User: Which surface of the Mth938-like domain-containing protein from Pseudomonadota does this minibinder cover?

Target: MKYNLEQAPTIHTVHSFGWDSVRIGASLQLRSFIVTPDALYADWSAQVGVPLTSEDLAPLQKLGADIILIGTGPEQCLPDMAPFRAFVDRGQSIEFMSSTAACRTYNILAIEQRKVAAGIILPLGMKP

Starting binder: GRLRDAARREGMNAEDMAALLRVLLKIVLKAIASGSIDHKRAKRMLLEAFEEIAEGLEDDEESRREKAEWARTIDRVFARQ

Predicted structure:
Amino acid sequence: MKYNLEQAPTIHTVHSFGWDSVRIGASLQLRSFIVTPDALYADWSAQVGVPLTSEDLAPLQKLGADIILIGTGPEQCLPDMAPFRAFVDRGQSIEFMSSTAACRTYNILAIEQRKVAAGIILPLGMKP
Amino acid sequence: GRLRDAARREGMNAEDMAALLRVLLKIVLKAIASGSIDHKRAKRMLLEAFEEIAEGLEDDEESRREKAEWARTIDRVFARQ
């Protein structure tokens, strides 16, 4: 009989979020970030209300995930598609949604062991 | 099942369901294109996922509207005549 349970695999998931912050495990994110099950990349350059550029997207492209989620802040924002052509050309799925929707969708996909990466723009909402 | 429980655990609303379904639809369509799955199985899998997620949502007007719209979308996508 084991004296302790089998250690569960550790992956990065969103534990909680407020209007301007996201907790991933023990780490609190106060600025836009990129997360995958294997890694967390703080200080992502994307900002609410600023069109995403190829430079903003390059880190996500390099991760090689099958599914790319972009949380665009408090509201879903559909960007100019020109910077996203590289994802389409490589057969990568990219979807845009509010940052809260992205956090929730990311968790479900990550727990299901999908190759997902999420770029989450902060803030997620309006100050209470 | 597991997807219904996850939708409830995450506190998903109608917008979140729509976002997740868009992702699942693309996954399924890519699987059809690669030959991994046929159209009939793909439609069944997506409908099952849709129904589970929908069961996890609160019953309000926005949720009912989104459920109806997605039922029509799935039918439209797989209704190749």

Advisor: It covers a helix running through the target's Ala101, Arg104, Ile108 and Glu112, along with neighboring strands that bear Ile67 and Ile94 to Met97. The patch mixes nonpolar side chains with charged ones, and the binder meets it with its first two helices and the loop between them. Every structure and outcome discussed here is computed, not measured.

User: The starting binder is the parent, the design each trial builds on until something beats it. What does glutamate 10 to glutamine do in its first helix?

Advisor: It is expected to reduce affinity. Glu10 lies against the target's Arg104, Asn107 and Ile108, with a hydrogen bond to Asn107 and a backbone one to Arg104. Glutamine keeps both bonds and reaches the target's Glu6, but stops packing against Arg104. Removing a negative charge beside that arginine may be the cost.

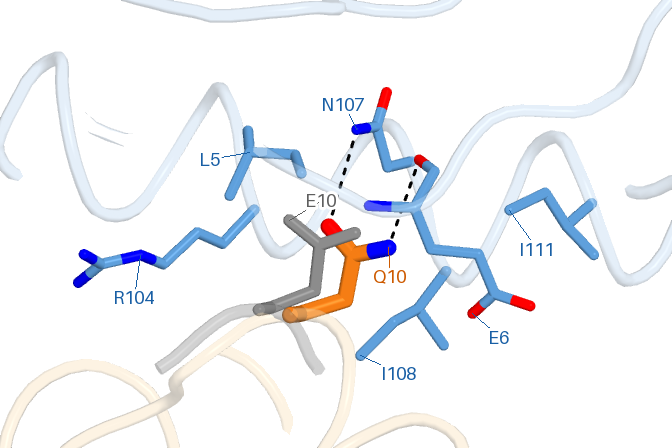
Glutamate 10 to glutamine, with the old side chain in gray, the new one in orange, and target residues including Glu6, Arg104, Asn107 and Ile108 in blue. In every panel, a dashed line is a polar contact in that particular model; some don't hold up in repeat predictions, and the text doesn't count them.

User: What about leucine 20 to phenylalanine, in the second helix?

Advisor: Predicted binding is essentially unchanged. Leu20 rests on the target's Ile108, and the larger ring also reaches Thr105 and Leu109. However, the binder's Val23 loses Leu109 and its Glu15 loses a hydrogen bond to the target's Ser98, so gains and losses may cancel. Leucine stays.

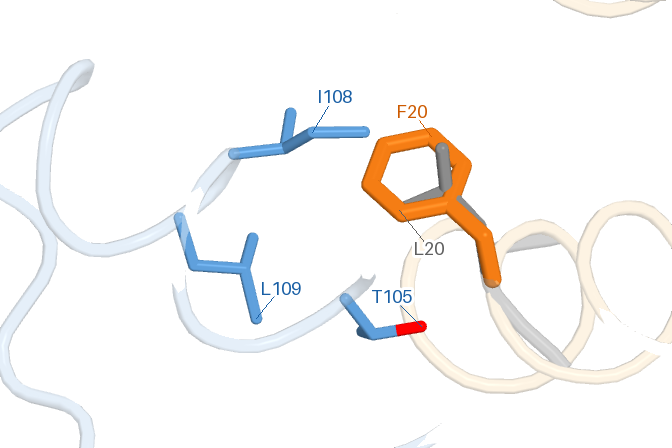
Leucine 20 to phenylalanine beside the target's Thr105, Ile108 and Leu109.

User: And aspartate 16 to glutamate, earlier in that helix?

Advisor: That mutation is predicted to be strongly deleterious. Like aspartate, glutamate touches the target's Ala101 and forms a salt bridge with Arg104, and it adds a hydrogen bond to Thr100. Yet the binder's Glu15, Leu20 and Val23 each lose a contact, suggesting that the extra carbon shifts how the helix sits.

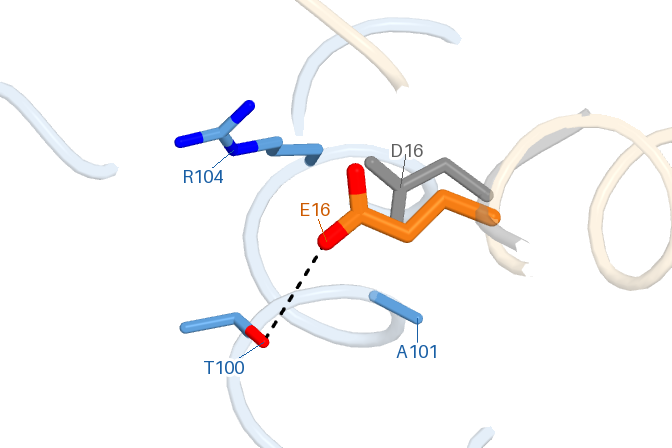
Aspartate 16 to glutamate with the target's Thr100, Ala101 and Arg104.

User: How does arginine 2 to methionine fare, at the start of the first helix?

Advisor: It is inferior by the score. Arg2 forms a salt bridge with the target's Glu112, while uncharged methionine finds no lasting partner. The lost bridge is the visible difference, though one substitution cannot establish it as the cause.

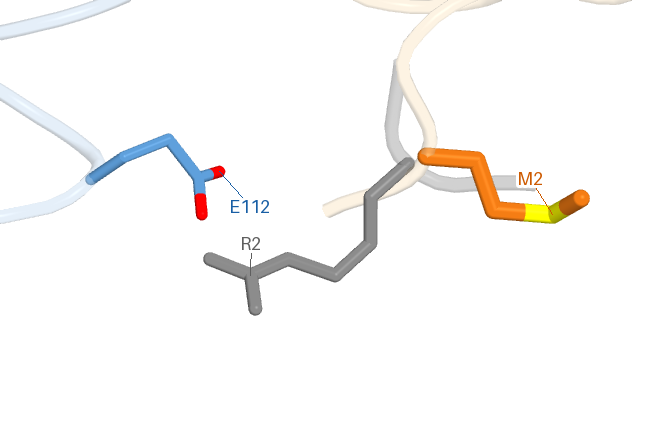
Arginine 2 to methionine near the target's Glu112.

User: What happens with valine 23 to alanine, in the second helix?

Advisor: Predicted binding is reduced. Val23 sits against the target's Glu95 and Leu109, whereas alanine touches Ile67 instead. The binder's Leu20 picks up Thr105 and Leu109 on the target, but a lone methyl group probably fills this space less well than branched valine.

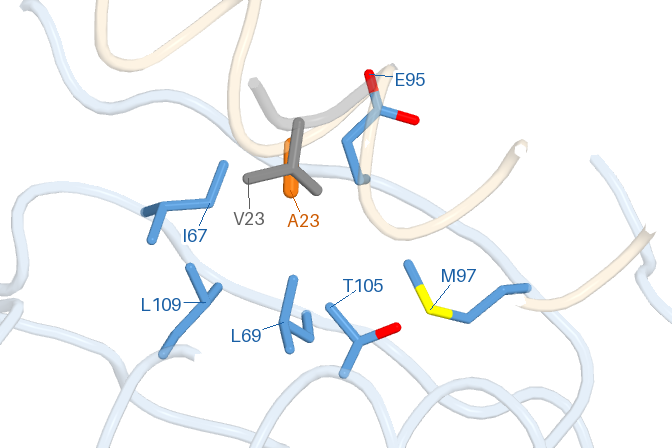
Valine 23 to alanine among target residues including Ile67, Glu95 and Leu109.

User: The next trial is leucine 20 to glutamine. What is the result?

Advisor: Expected affinity falls sharply. The binder adopts a different pose, with Gln20 against the target's Ala101 instead of Ile108. Since phenylalanine is tolerated, the likely problem is placing a polar amide on a largely nonpolar patch.

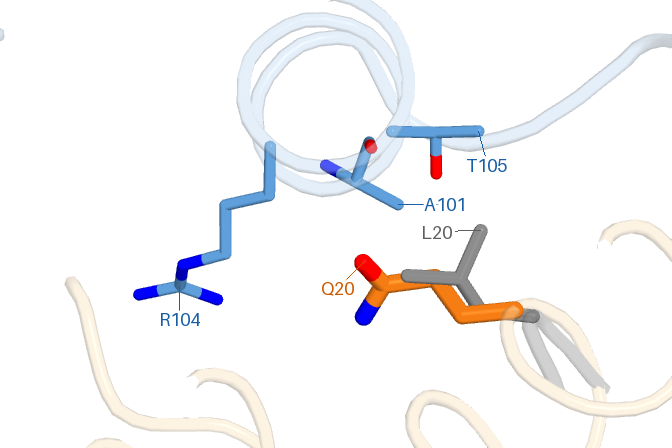
Leucine 20 to glutamine, with the old binder laid onto the new pose, near the target's Ala101, Arg104 and Thr105.

User: And alanine 7 to valine, in the first helix?

Advisor: This is expected to enhance affinity, and it becomes the parent. Ala7 has no persistent target contact, while valine just grazes the target's Ile108. The binder's Ala6 leaves Ile108, and its Met12 gains contact with the target's Arg104. The added bulk may help this region settle against the target helix, though the direct contact is slight.

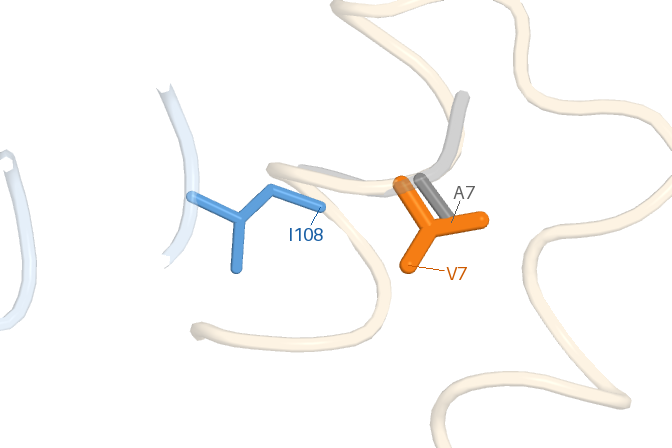
Alanine 7 to valine next to the target's Ile108.

User: On that parent, what does arginine 2 to serine do?

Advisor: It is predicted to be neutral and is not kept. The salt bridge to the target's Glu112 disappears, as does the bond from the binder's Glu15 to the target's Ser98. The bridge therefore seems dispensable, at least with Val7 present. Methionine's penalty could reflect its own chemistry or the earlier parent.

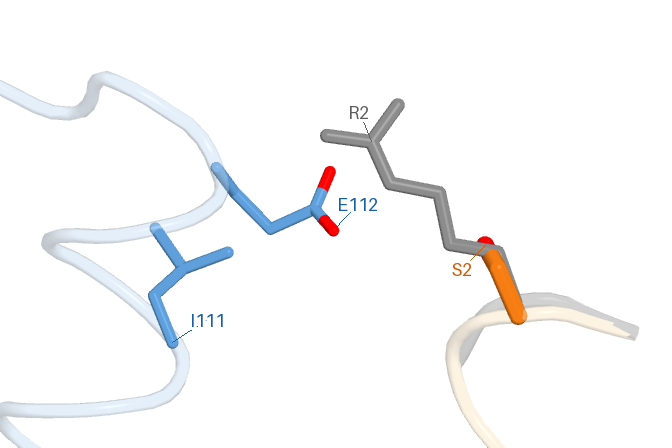
Arginine 2 to serine near the target's Ile111 and Glu112.

User: What about isoleucine 27 to serine, further along the second helix?

Advisor: There is no real change in predicted binding, so isoleucine stays. Ile27 lies against the target's Ile67, and serine trades that for a hydrogen bond to Arg114. With both nonpolar and polar partners nearby, one interaction can apparently replace the other.

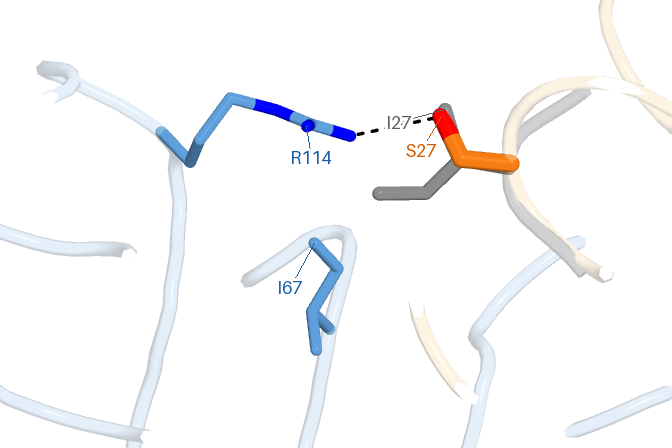
Isoleucine 27 to serine with the target's Ile67 and Arg114.

User: How does arginine 22 to histidine, in the same helix, compare?

Advisor: By the score, it is inferior to the parent. Arg22 forms a salt bridge with the target's Glu95 and a hydrogen bond to the backbone of Phe96. Histidine, shorter and mostly uncharged, only brushes Glu95, and the binder's Lys26 also loses its bond to the target's Ile94 backbone. Reach and positive charge probably both matter along this strand.

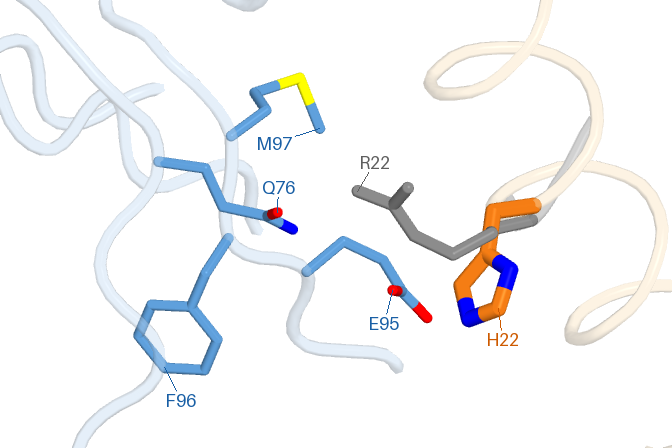
Arginine 22 to histidine beside the target's Gln76, Glu95, Phe96 and Met97.

User: What does glutamate 10 to tyrosine give?

Advisor: A large drop in predicted affinity. Tyrosine lies against the target's Asn107 and Ile111, giving up both of glutamate's hydrogen bonds and its packing on Arg104 and Ile108. The bulky ring seems unable to occupy the same niche, and the charge is gone too.

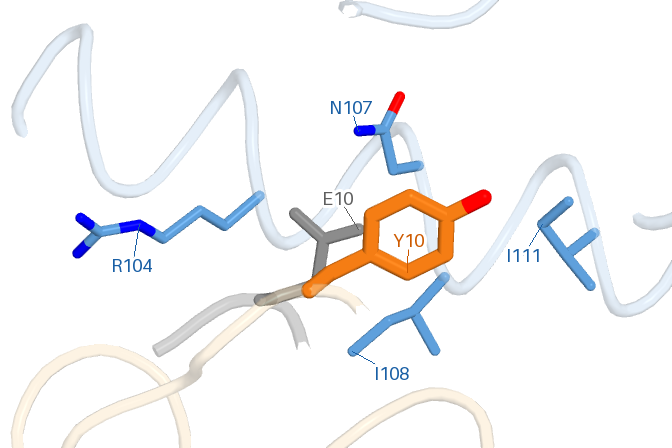
Glutamate 10 to tyrosine with the target's Arg104, Asn107, Ile108 and Ile111.

User: And isoleucine 27 to tyrosine?

Advisor: The mutation is predicted to be deleterious. Tyrosine touches the target's Ile67 just as isoleucine does, so the contacts do not explain the loss. With serine tolerated, the ring's size is a possible cause.

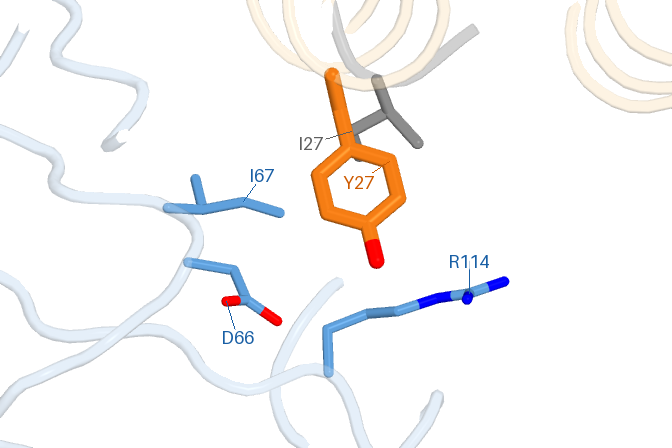
Isoleucine 27 to tyrosine near the target's Asp66, Ile67 and Arg114.

User: What happens with glutamate 69 to arginine, in the fourth helix?

Advisor: Predicted binding is unchanged, and the parent stands. Neither side chain makes a lasting contact with the target, which probably explains why the charge reversal is tolerated. The binder's Glu10 slips off the target's Ile108 without an evident penalty.

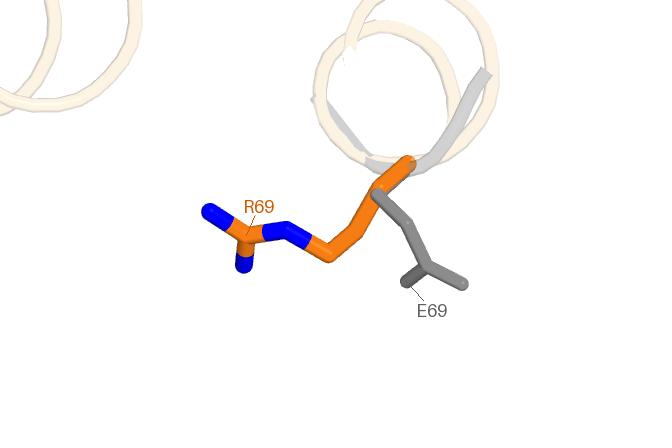
Glutamate 69 to arginine, with no target residue close enough to be drawn.

User: How about glutamate 10 to methionine?

Advisor: Affinity is expected to fall. Methionine preserves the packing on the target's Arg104, Asn107 and Ile108 and the backbone bond to Arg104, but loses the hydrogen bond to Asn107. Glutamine keeps that bond and still falls short, so the common thread at this position may be the missing negative charge.

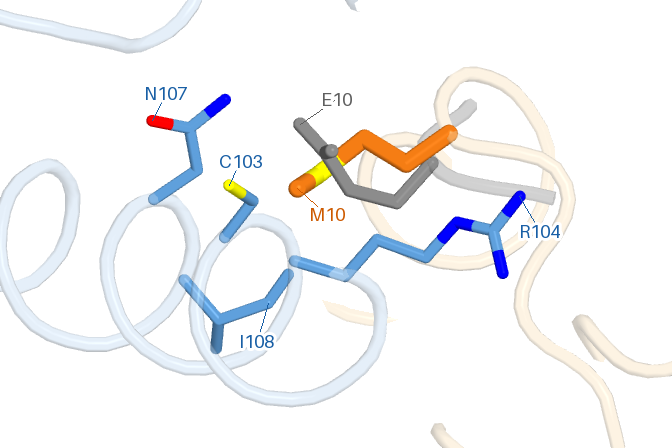
Glutamate 10 to methionine among the target's Cys103, Arg104, Asn107 and Ile108.

User: What does aspartate 16 to glutamate do now that the parent has Val7?

Advisor: Predicted binding is again reduced, though less severely. Glutamate retains the target's Ala101 and the Arg104 salt bridge, packs against Arg104 and bonds to Thr100, while the binder's Arg22 gains a hydrogen bond to the target's Gln76. As before, the binder's Glu15 loses the target's Ser98. Both trials suggest that the shorter acid fits better.

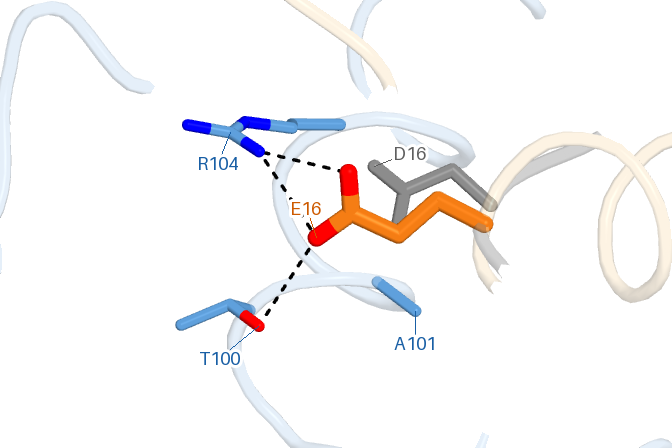
Aspartate 16 to glutamate on the Val7 parent, with the target's Thr100, Ala101 and Arg104.

User: And phenylalanine 50 to leucine, in the third helix?

Advisor: It is predicted to be beneficial, so the parent now carries Val7 and Leu50. Neither phenylalanine nor leucine has a steady contact with the target. The binder's Arg22 gains the bond to the target's Gln76, but that also appears in the preceding trial without a net benefit. Altered packing within the binder is plausible, though the contacts leave the reason open.

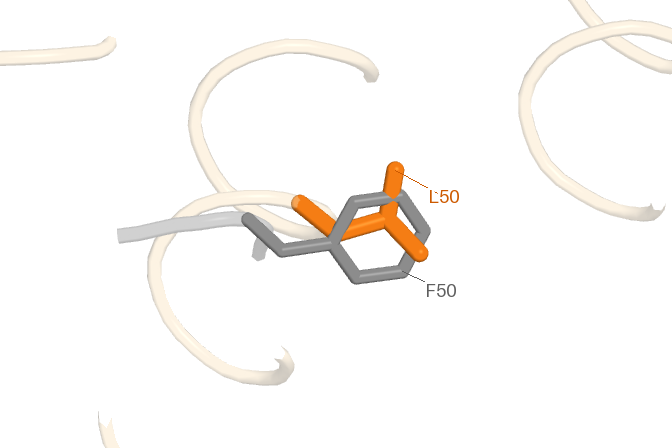
Phenylalanine 50 to leucine, with no target residue near enough to be shown.

User: What about leucine 57 to valine, in a loop?

Advisor: It is neutral in the predictions and is not carried forward. Neither residue engages the target, and trimming this nonpolar side chain appears to leave the interface alone.

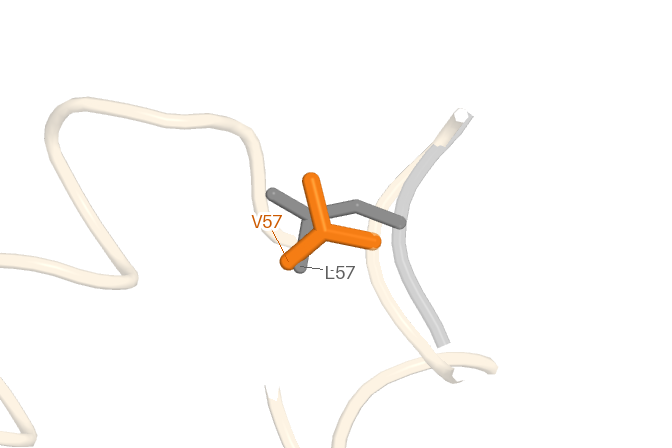
Leucine 57 to valine, with no target residue within drawing range.

User: Which design is best overall, then?

Advisor: The one combining alanine 7 to valine with phenylalanine 50 to leucine. It is superior to the starting binder by the score, and its interface is predicted with confidence.

Final binder: GRLRDAVRREGMNAEDMAALLRVLLKIVLKAIASGSIDHKRAKRMLLEALEEIAEGLEDDEESRREKAEWARTIDRVFARQ

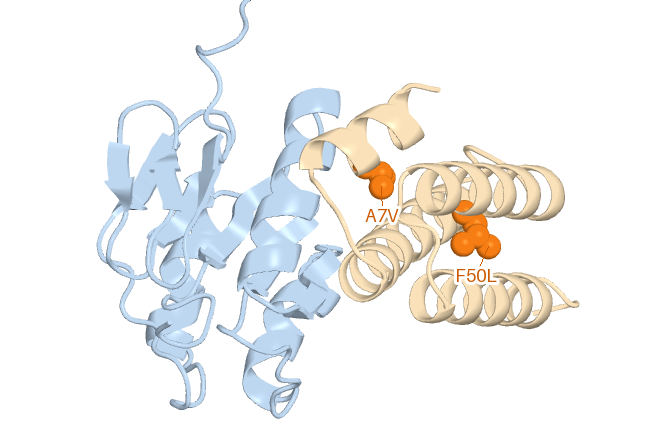
The whole final complex, with the target in pale blue, the binder in pale orange, and the side chains of Val7 and Leu50 as orange spheres.

User: What does this target want from a binder?

Advisor: The predictions favor acids around the target's Arg104, specifically glutamate at binder position 10 and the shorter aspartate at 16. Over the target's Ile108 and Leu109 they favor nonpolar side chains: leucine or phenylalanine at 20, valine rather than alanine at 23, and valine at 7 on the fringe. Along the target's Glu95 strand they favor a long, positive side chain at 22. The binder's Lys26 also pairs with Glu95, though it is untested.

Position 27 accepts isoleucine or serine, and position 2 can do without its salt bridge when it holds serine alongside Val7. Away from the interface, leucine is preferred to phenylalanine at 50. The predictions argue most strongly against tyrosine at 10, glutamine at 20 and glutamate at 16, and also against glutamine or methionine at 10, methionine at 2, histidine at 22 and tyrosine at 27.